Scientist: What is the target, and where does the binder sit?

Colleague: It is TsaE, a tRNA threonylcarbamoyladenosine biosynthesis protein from the Bacteroidota/Chlorobiota group. The site spans helices, strands and loops, with hydrophobic side chains among several glutamates. All structures and binding outcomes here are computed, not measured.

Scientist: The target sequence is: MKVYTSKSQEETIEIGKRYAADLSPGSVIGLKGNLGTGKTQFVKGIASYFHVSEIVNSPTFLIVNEYFADYGLFKGLKIFHFDLYRINNPEELTTIGFDEYINDKSSISLIEWSDIAEKYLNRHLKTVTFGYGENENERIIETE

The starting minibinder, 76 residues long, is: PSEREEELFRNLRFYGRDNPVLEKMLDRVFNKIIELKEEGAERERIQRQINLLIYVGEQVGAPREVIEEAAEELRR

Backbone model:
């Protein structure tokens, strides 16, 4: 478990990029934190590590975004970026086939608002927790 | 599902044709709604799945009217 203080969007991206070195196909990661705490910037860092060229945006408006590693050692790796904020009941996760993504050993899943996913799976997910720091641009990032 | 439900869903589903992940989600949600209606599930439970259909429909970029027509028919 490590705690980082990020002082800018660029630092948050870099922290995400370094964190990605510990990920592999089949990884399922929870991203916990309020809006504006840097989750999207952290995902941009992860995507950068895997050579995703597509613009990474917040999935807050969307239930899932799918990204592909465009070149390098992990070319073709799929990264699913979920936002479960609007999911109110575990039954909805069953409906969309959430298990198929989580059990896919060839992809990485990054799950925002992951508490309902943990309830659905009846297990704790490896989690990155995001919070505000003392200063306006500071974010606190805790990795497991 | 009724003939009208199928028609309106097919119109919505068309907008997911270029995204296999979301197209499959549309299919799953539609089938779940039909299942719940056939089981006589509570209106609120059915409505939550309809809200999910609307949400996925927005993600595939379907026009509001296409989404609303399908959702309204399913509410009946």
């Amino acid at each position: 478990m490590k705690v980082y203080t990020s002082k800018s969007q660029e630092e948050t991206i870099e922290i995400g990029k370094r964190y990605a070195a510990d990920l592999s196909p089949g990884s399922v990661i929870g991203l916990k934190g309020n809006l504006g705490t840097g989750k999207t910037q952290f995902v941009k860092g992860i995507a950068s590590y895997f050579h995703v060229s597509e613009i990474v945006n917040s999935p807050t408006f969307l239930i899932v975004n799918e990204y592909f590693a465009d070149y390098g050692l992990f070319k073709g790796l799929k990264i699913f970026h979920f936002d479960l904020y609007r999911i109110n009941n575990p039954e909805e996760l069953t409906t969309i086939g959430f298990d198929e993504y989580i059990n896919d050993k060839s992809s990485i899943s990054l799950i925002e608002w992951s508490d309902i996913a943990e309830k659905y799976l009846n297990r704790h997910l490896k989690t990155v927790t995001f919070g505000y720091g003392e200063n306006e641009n500071e974010r606190i990032i805790e990795t497991e | 599902p009724s003939e009208r439900e199928e028609e309106l869903f097919r119109n919505l589903r068309f907008y997911g044709r270029d995204n296999p992940v979301l197209e499959k989600m549309l299919d799953r949600v539609f089938n779940k709604i039909i299942e719940l209606k056939e089981e006589g599930a509570e209106r609120e439970r059915i409505q939550r799945q309809i809200n999910l259909l609307i949400y996925v429909g927005e993600q595939v970029g379907a026009p509001r009217e296409v989404i609303e027509e399908a959702a309204e028919e399913l509410r009946r």

Does R45L/Y55R, in its third helix, make it stick better?

Colleague: No, it makes predicted binding worse. L45 loses the salt bridge to the target's E91. R55 gains one to the target's E92 and hydrogen bonds to the R86 backbone, but gives up tyrosine's packing against I63. Either loss could outweigh the gains.

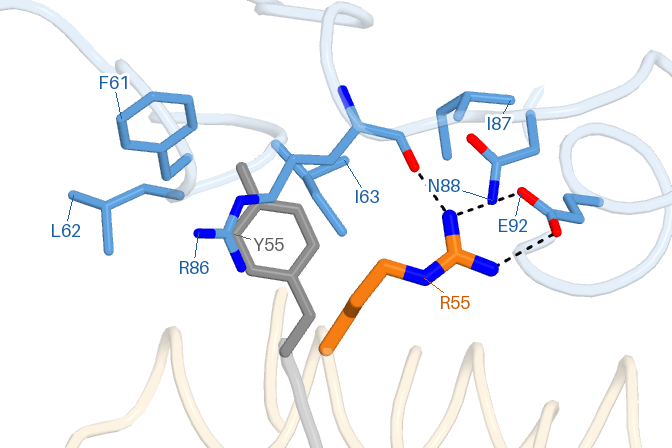
Y55R near target I63, R86 and E92, with the old side chain gray, the new one orange and target residues blue. Each close-up shows one of several predicted models, with close polar atoms joined by dashes; some don't hold up in repeat predictions, and the text doesn't count them.

Scientist: Does L52Y improve on the starting design?

Colleague: No, predicted binding declines sharply. The binder's L52, in the third helix, nestles against the target's E92, T95 and I96. With tyrosine there is no reliable placement of the binder, perhaps because the larger ring does not fit.

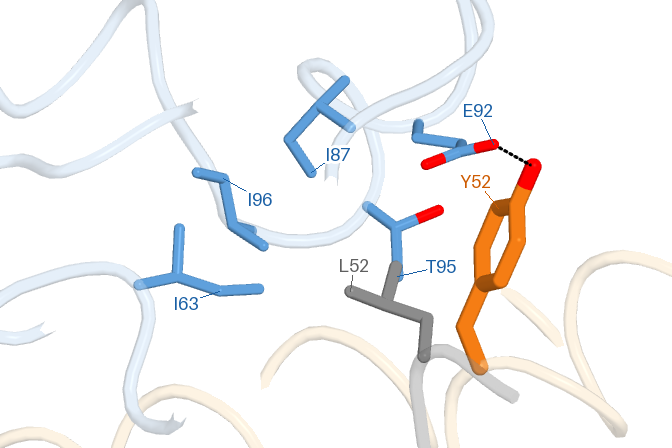
L52Y among target I63, I87, E92, T95 and I96.

Scientist: If I introduce Q49M, one turn away, does binding go down?

Colleague: No, it is predicted to go up. Glutamine hydrogen bonds to the target's T95, whereas methionine lies across E91, E92 and T95. The binder's R28 also gains a hydrogen bond to the target's I96 backbone. Glutamates have nonpolar stems, and covering them may be worth more than the lost bond. This becomes the working design.

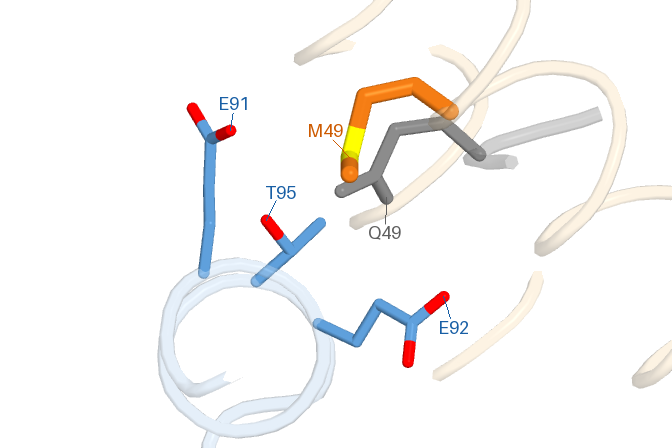
Q49M beside target E91, E92 and T95.

Scientist: Does adding R28V/Q59M tighten binding?

Colleague: No, it makes predicted binding much worse. The binder's R28, in the second helix, holds the target's I96 backbone and pairs with E100. Its Q59, in the third, hydrogen bonds to the target backbone at F61, L62 and I63. Neither new side chain can make those bonds, which may be why no dependable complex emerges.

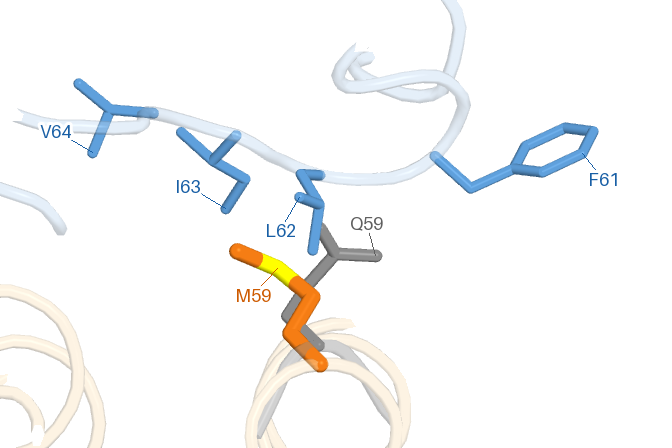
Q59M beside target F61, L62, I63 and V64.

Scientist: Compared with the working design, does R28N/K32Y bind better?

Colleague: No, modelled binding declines. N28 only grazes the target's T95, I96 and G97, losing the backbone bond and the E100 salt bridge. One turn along, Y32 keeps lysine's contact with target T95 and adds a hydrogen bond to E91. Losing arginine's reach looks the likelier cause, though this pair cannot establish that.

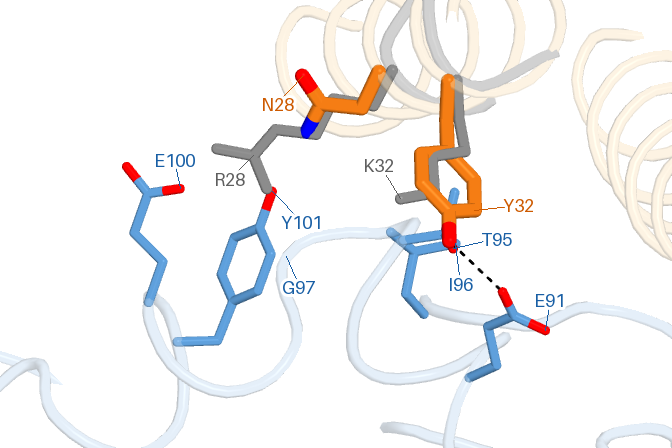
R28N/K32Y near target E91, T95, I96 and E100.

Scientist: Does binding drop with K32Q/L52K?

Colleague: Yes, it drops steeply in the prediction. The binder's K32 rests on target T95, and its L52 on E92, T95 and I96. The new contacts are too uncertain to read, but putting a charge against the hydrophobic I96 is plausibly costly.

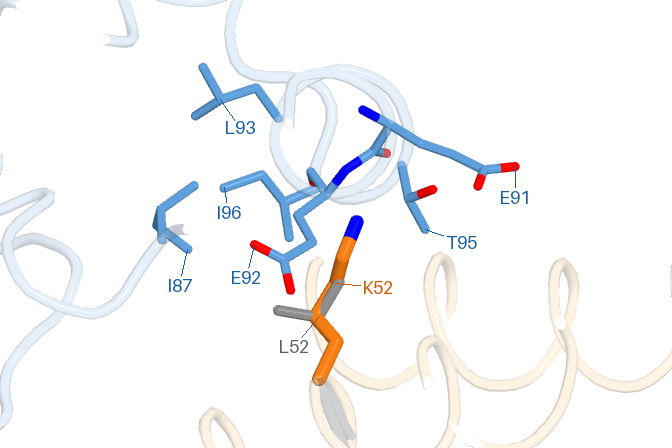
L52K laid onto the earlier design's pose, near target E92, T95 and I96.

Scientist: Does M49T/Q59Y help the binder stick?

Colleague: No, it makes expected binding far worse, with no trustworthy bound arrangement. Threonine is probably too short for methionine's span across target E91, E92 and T95, while tyrosine lacks the amide that grips the target backbone from F61 to I63. Either swap could be responsible.

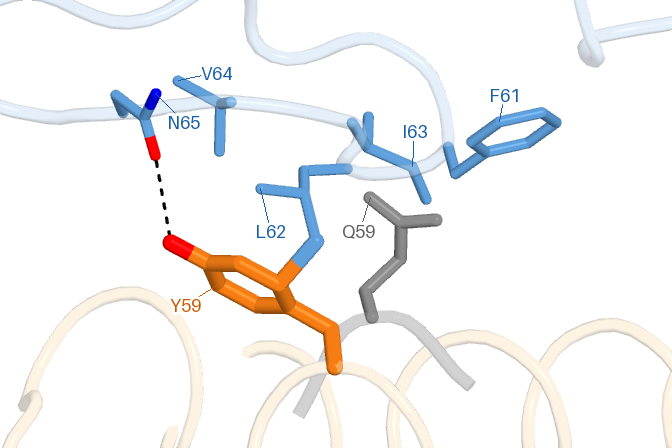
Q59Y beside target F61 through N65.

Scientist: Is the R10E/Q59N version an improvement?

Colleague: Yes, predicted binding improves, and both swaps join the working design. Binder position 10, in the first helix, has no lasting target contact either way. N59 keeps an amide, bonding to the target backbone at F61 and I63 and touching L62. That is less contact than glutamine makes, so the contacts do not explain the gain.

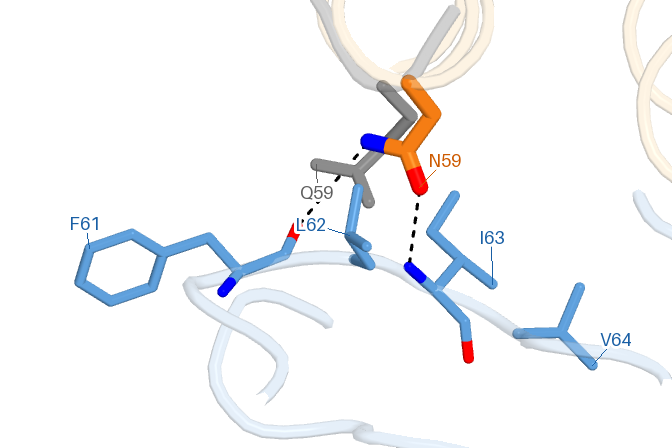
Q59N beside target F61, L62, I63 and V64.

Scientist: If I introduce R28S/K32Y, does binding fall?

Colleague: Yes, computed binding falls a long way. Y32 again hydrogen bonds to the target's E91, but S28 merely brushes T95, giving up arginine's contacts with I96, G97 and E100. A small polar side chain seems unable to bridge that gap.

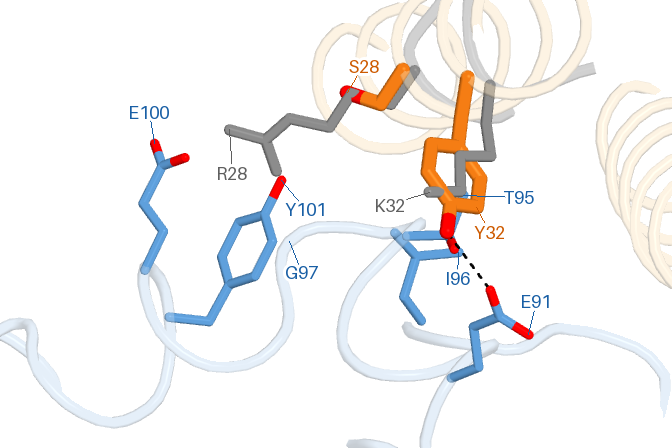
R28S/K32Y near target E91, T95, I96, G97 and E100.

Scientist: Does V21Y/R48V strengthen binding?

Colleague: No, it makes predicted binding much worse. The binder's V21, in the second helix, touches the target's E66 and Y101. Tyrosine adds packing against target F80 and hydrogen bonds to E66, K78 and Y101. In the third helix, R48 skims target N89, E91 and E92, while valine skims only N89. These contacts do not account for so large a loss.

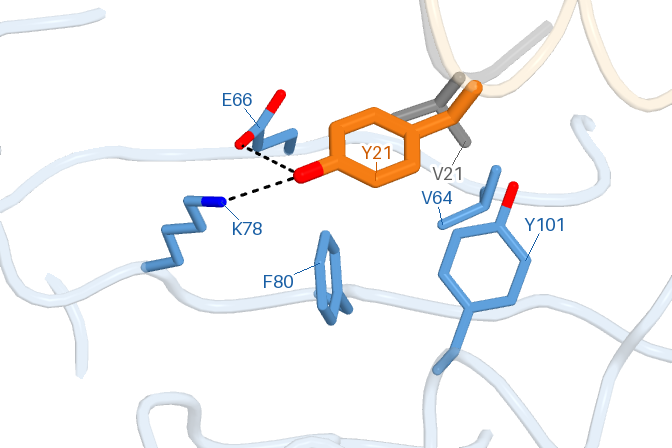
V21Y among target E66, K78, F80 and Y101.

Scientist: Does V21I/R48M improve on the working design?

Colleague: Yes, modelled binding improves, and both swaps are kept. I21 reaches the target's F80 as well as E66 and Y101. M48 settles against target N89, E91 and E92, which arginine hardly engages despite its complementary charge. Better nonpolar packing at either position could explain the gain.

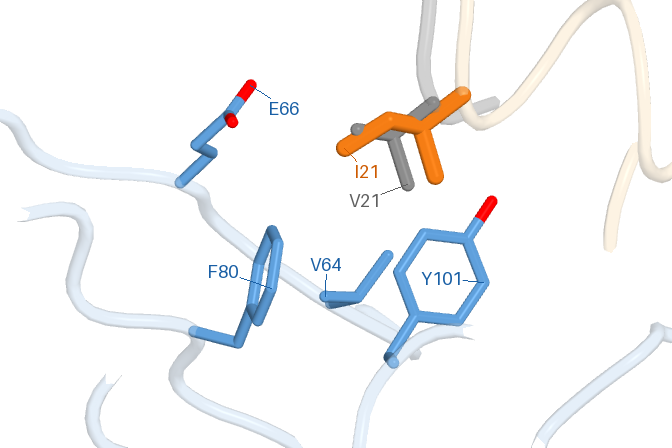
V21I among target V64, E66, F80 and Y101.

Scientist: Does binding go down with L52R?

Colleague: Yes, it is predicted to drop heavily. Leucine's seat on target E92, T95 and I96 gives way to a complex too uncertain to interpret. Even with a glutamate nearby, designs with tyrosine, lysine or arginine here all fare badly, suggesting a need for a compact hydrophobic side chain.

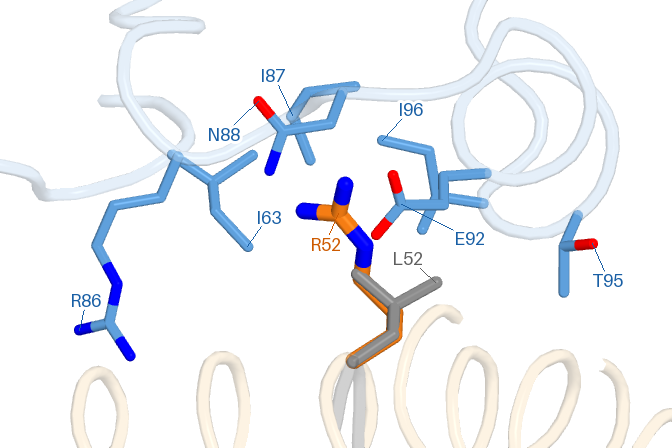
L52R laid onto the earlier design's pose, near target I87, E92, T95 and I96.

Scientist: Does M48R/N59Q, restoring two starting residues, make it stick better?

Colleague: No, it makes predicted binding worse. R48 only brushes the target's N89, losing methionine's packing there and on E91 and E92. Q59 adds a bond to the target's F61 backbone and packing on I63, compared with N59 in the working design's model. That points toward position 48, without isolating it.

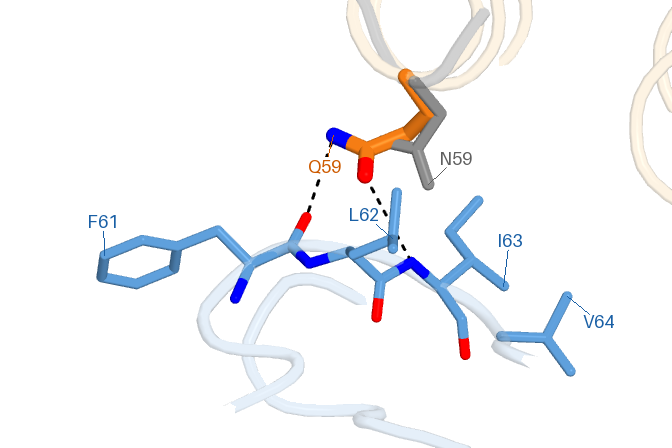
N59Q beside target F61, L62, I63 and V64.

Scientist: Is binding improved in the R45E/M49T version?

Colleague: No, it is expected to decline. Neither new residue keeps a steady hold, so the salt bridge to target E91 and the packing across E91, E92 and T95 vanish. E45 may also repel E91. Elsewhere, the binder's R28 loses its bond to target I96, K32 its salt bridge to E91, and M48 its contact with N89.

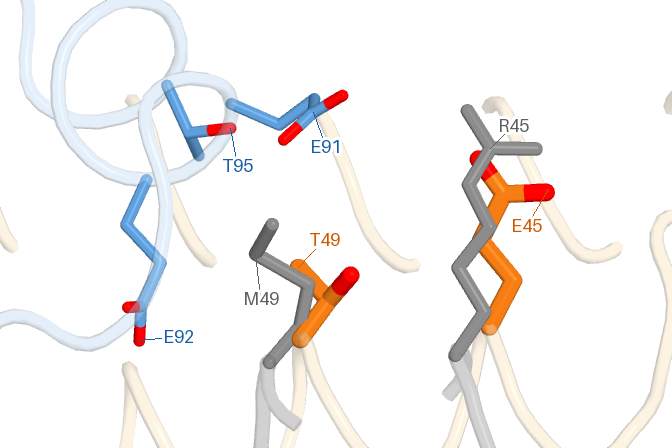
R45E/M49T near target E91, E92 and T95.

Scientist: If I introduce R76Q, does binding weaken?

Colleague: No, it holds about steady in the prediction. This is the binder's last residue, in a loop, and neither side chain has a persistent target contact. The working design keeps R76.

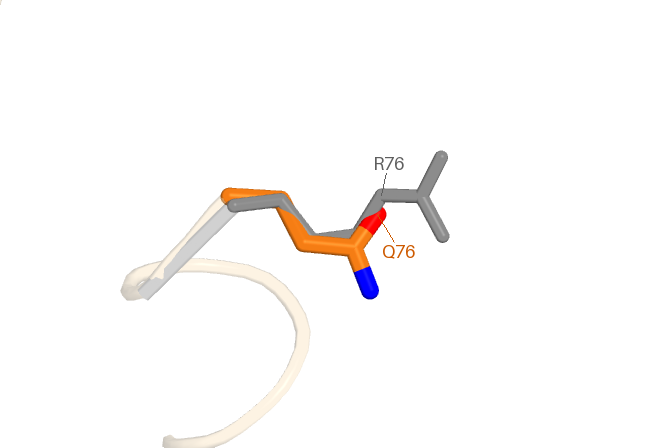
R76Q, with no target residue close enough to be drawn.

Scientist: Does K32Y alone make the binder stick better?

Colleague: No, predicted binding stays roughly where it is, so K32 remains. Tyrosine trades the salt bridge to target E91 for a hydrogen bond and packing, and still touches T95. This suggests that the earlier K32Y pairs suffer from losing the binder's R28, although their backgrounds differ.

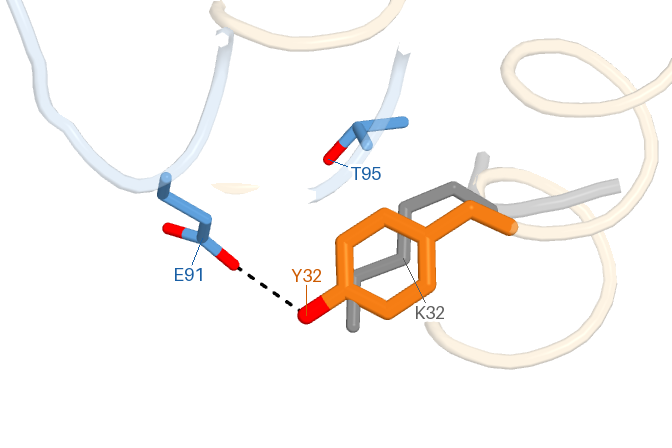
K32Y beside target E91 and T95.

Scientist: Which design is best overall?

Colleague: The one carrying R10E/V21I/R48M/Q49M/Q59N. It is predicted to bind far better than the start, with a confidently modelled interface. Its sequence is: PSEREEELFENLRFYGRDNPILEKMLDRVFNKIIELKEEGAERERIQMMINLLIYVGENVGAPREVIEEAAEELRR

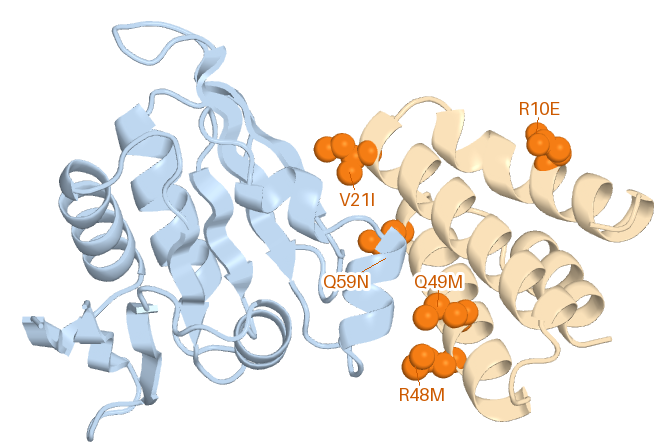
The final complex, with the target pale blue, the binder pale orange and side chains that differ from the start as orange spheres.

Scientist: So what does this target want from a binder?

Colleague: The predictions favor two helices with nonpolar packing flanked by polar anchors. On the binder's third helix, that means compact L52 against target E92, T95 and I96, and methionine at 49, probably also 48, along the E91 and E92 side chains. An amide at binder position 59 meets the target's I63 backbone. The binder's Y55 covers target F61, I63 and R86, while its R45 and E58 pair with E91 and R86.

On the second helix, they favor the long R28, reaching target E100 and the I96 backbone, and apparently an aliphatic residue at 21 against F80 and Y101. The binder's K24, M25 and V29 also make contact but are untested, and position 32 accepts lysine or tyrosine.

The predictions disfavor bulk or charge at 52. From paired swaps only, they also argue against short residues at 28 or 49, tyrosine at 21, and losing R45, Y55 or the amide at 59. Extra hydrogen bonds or salt bridges alone do not ensure better predicted binding.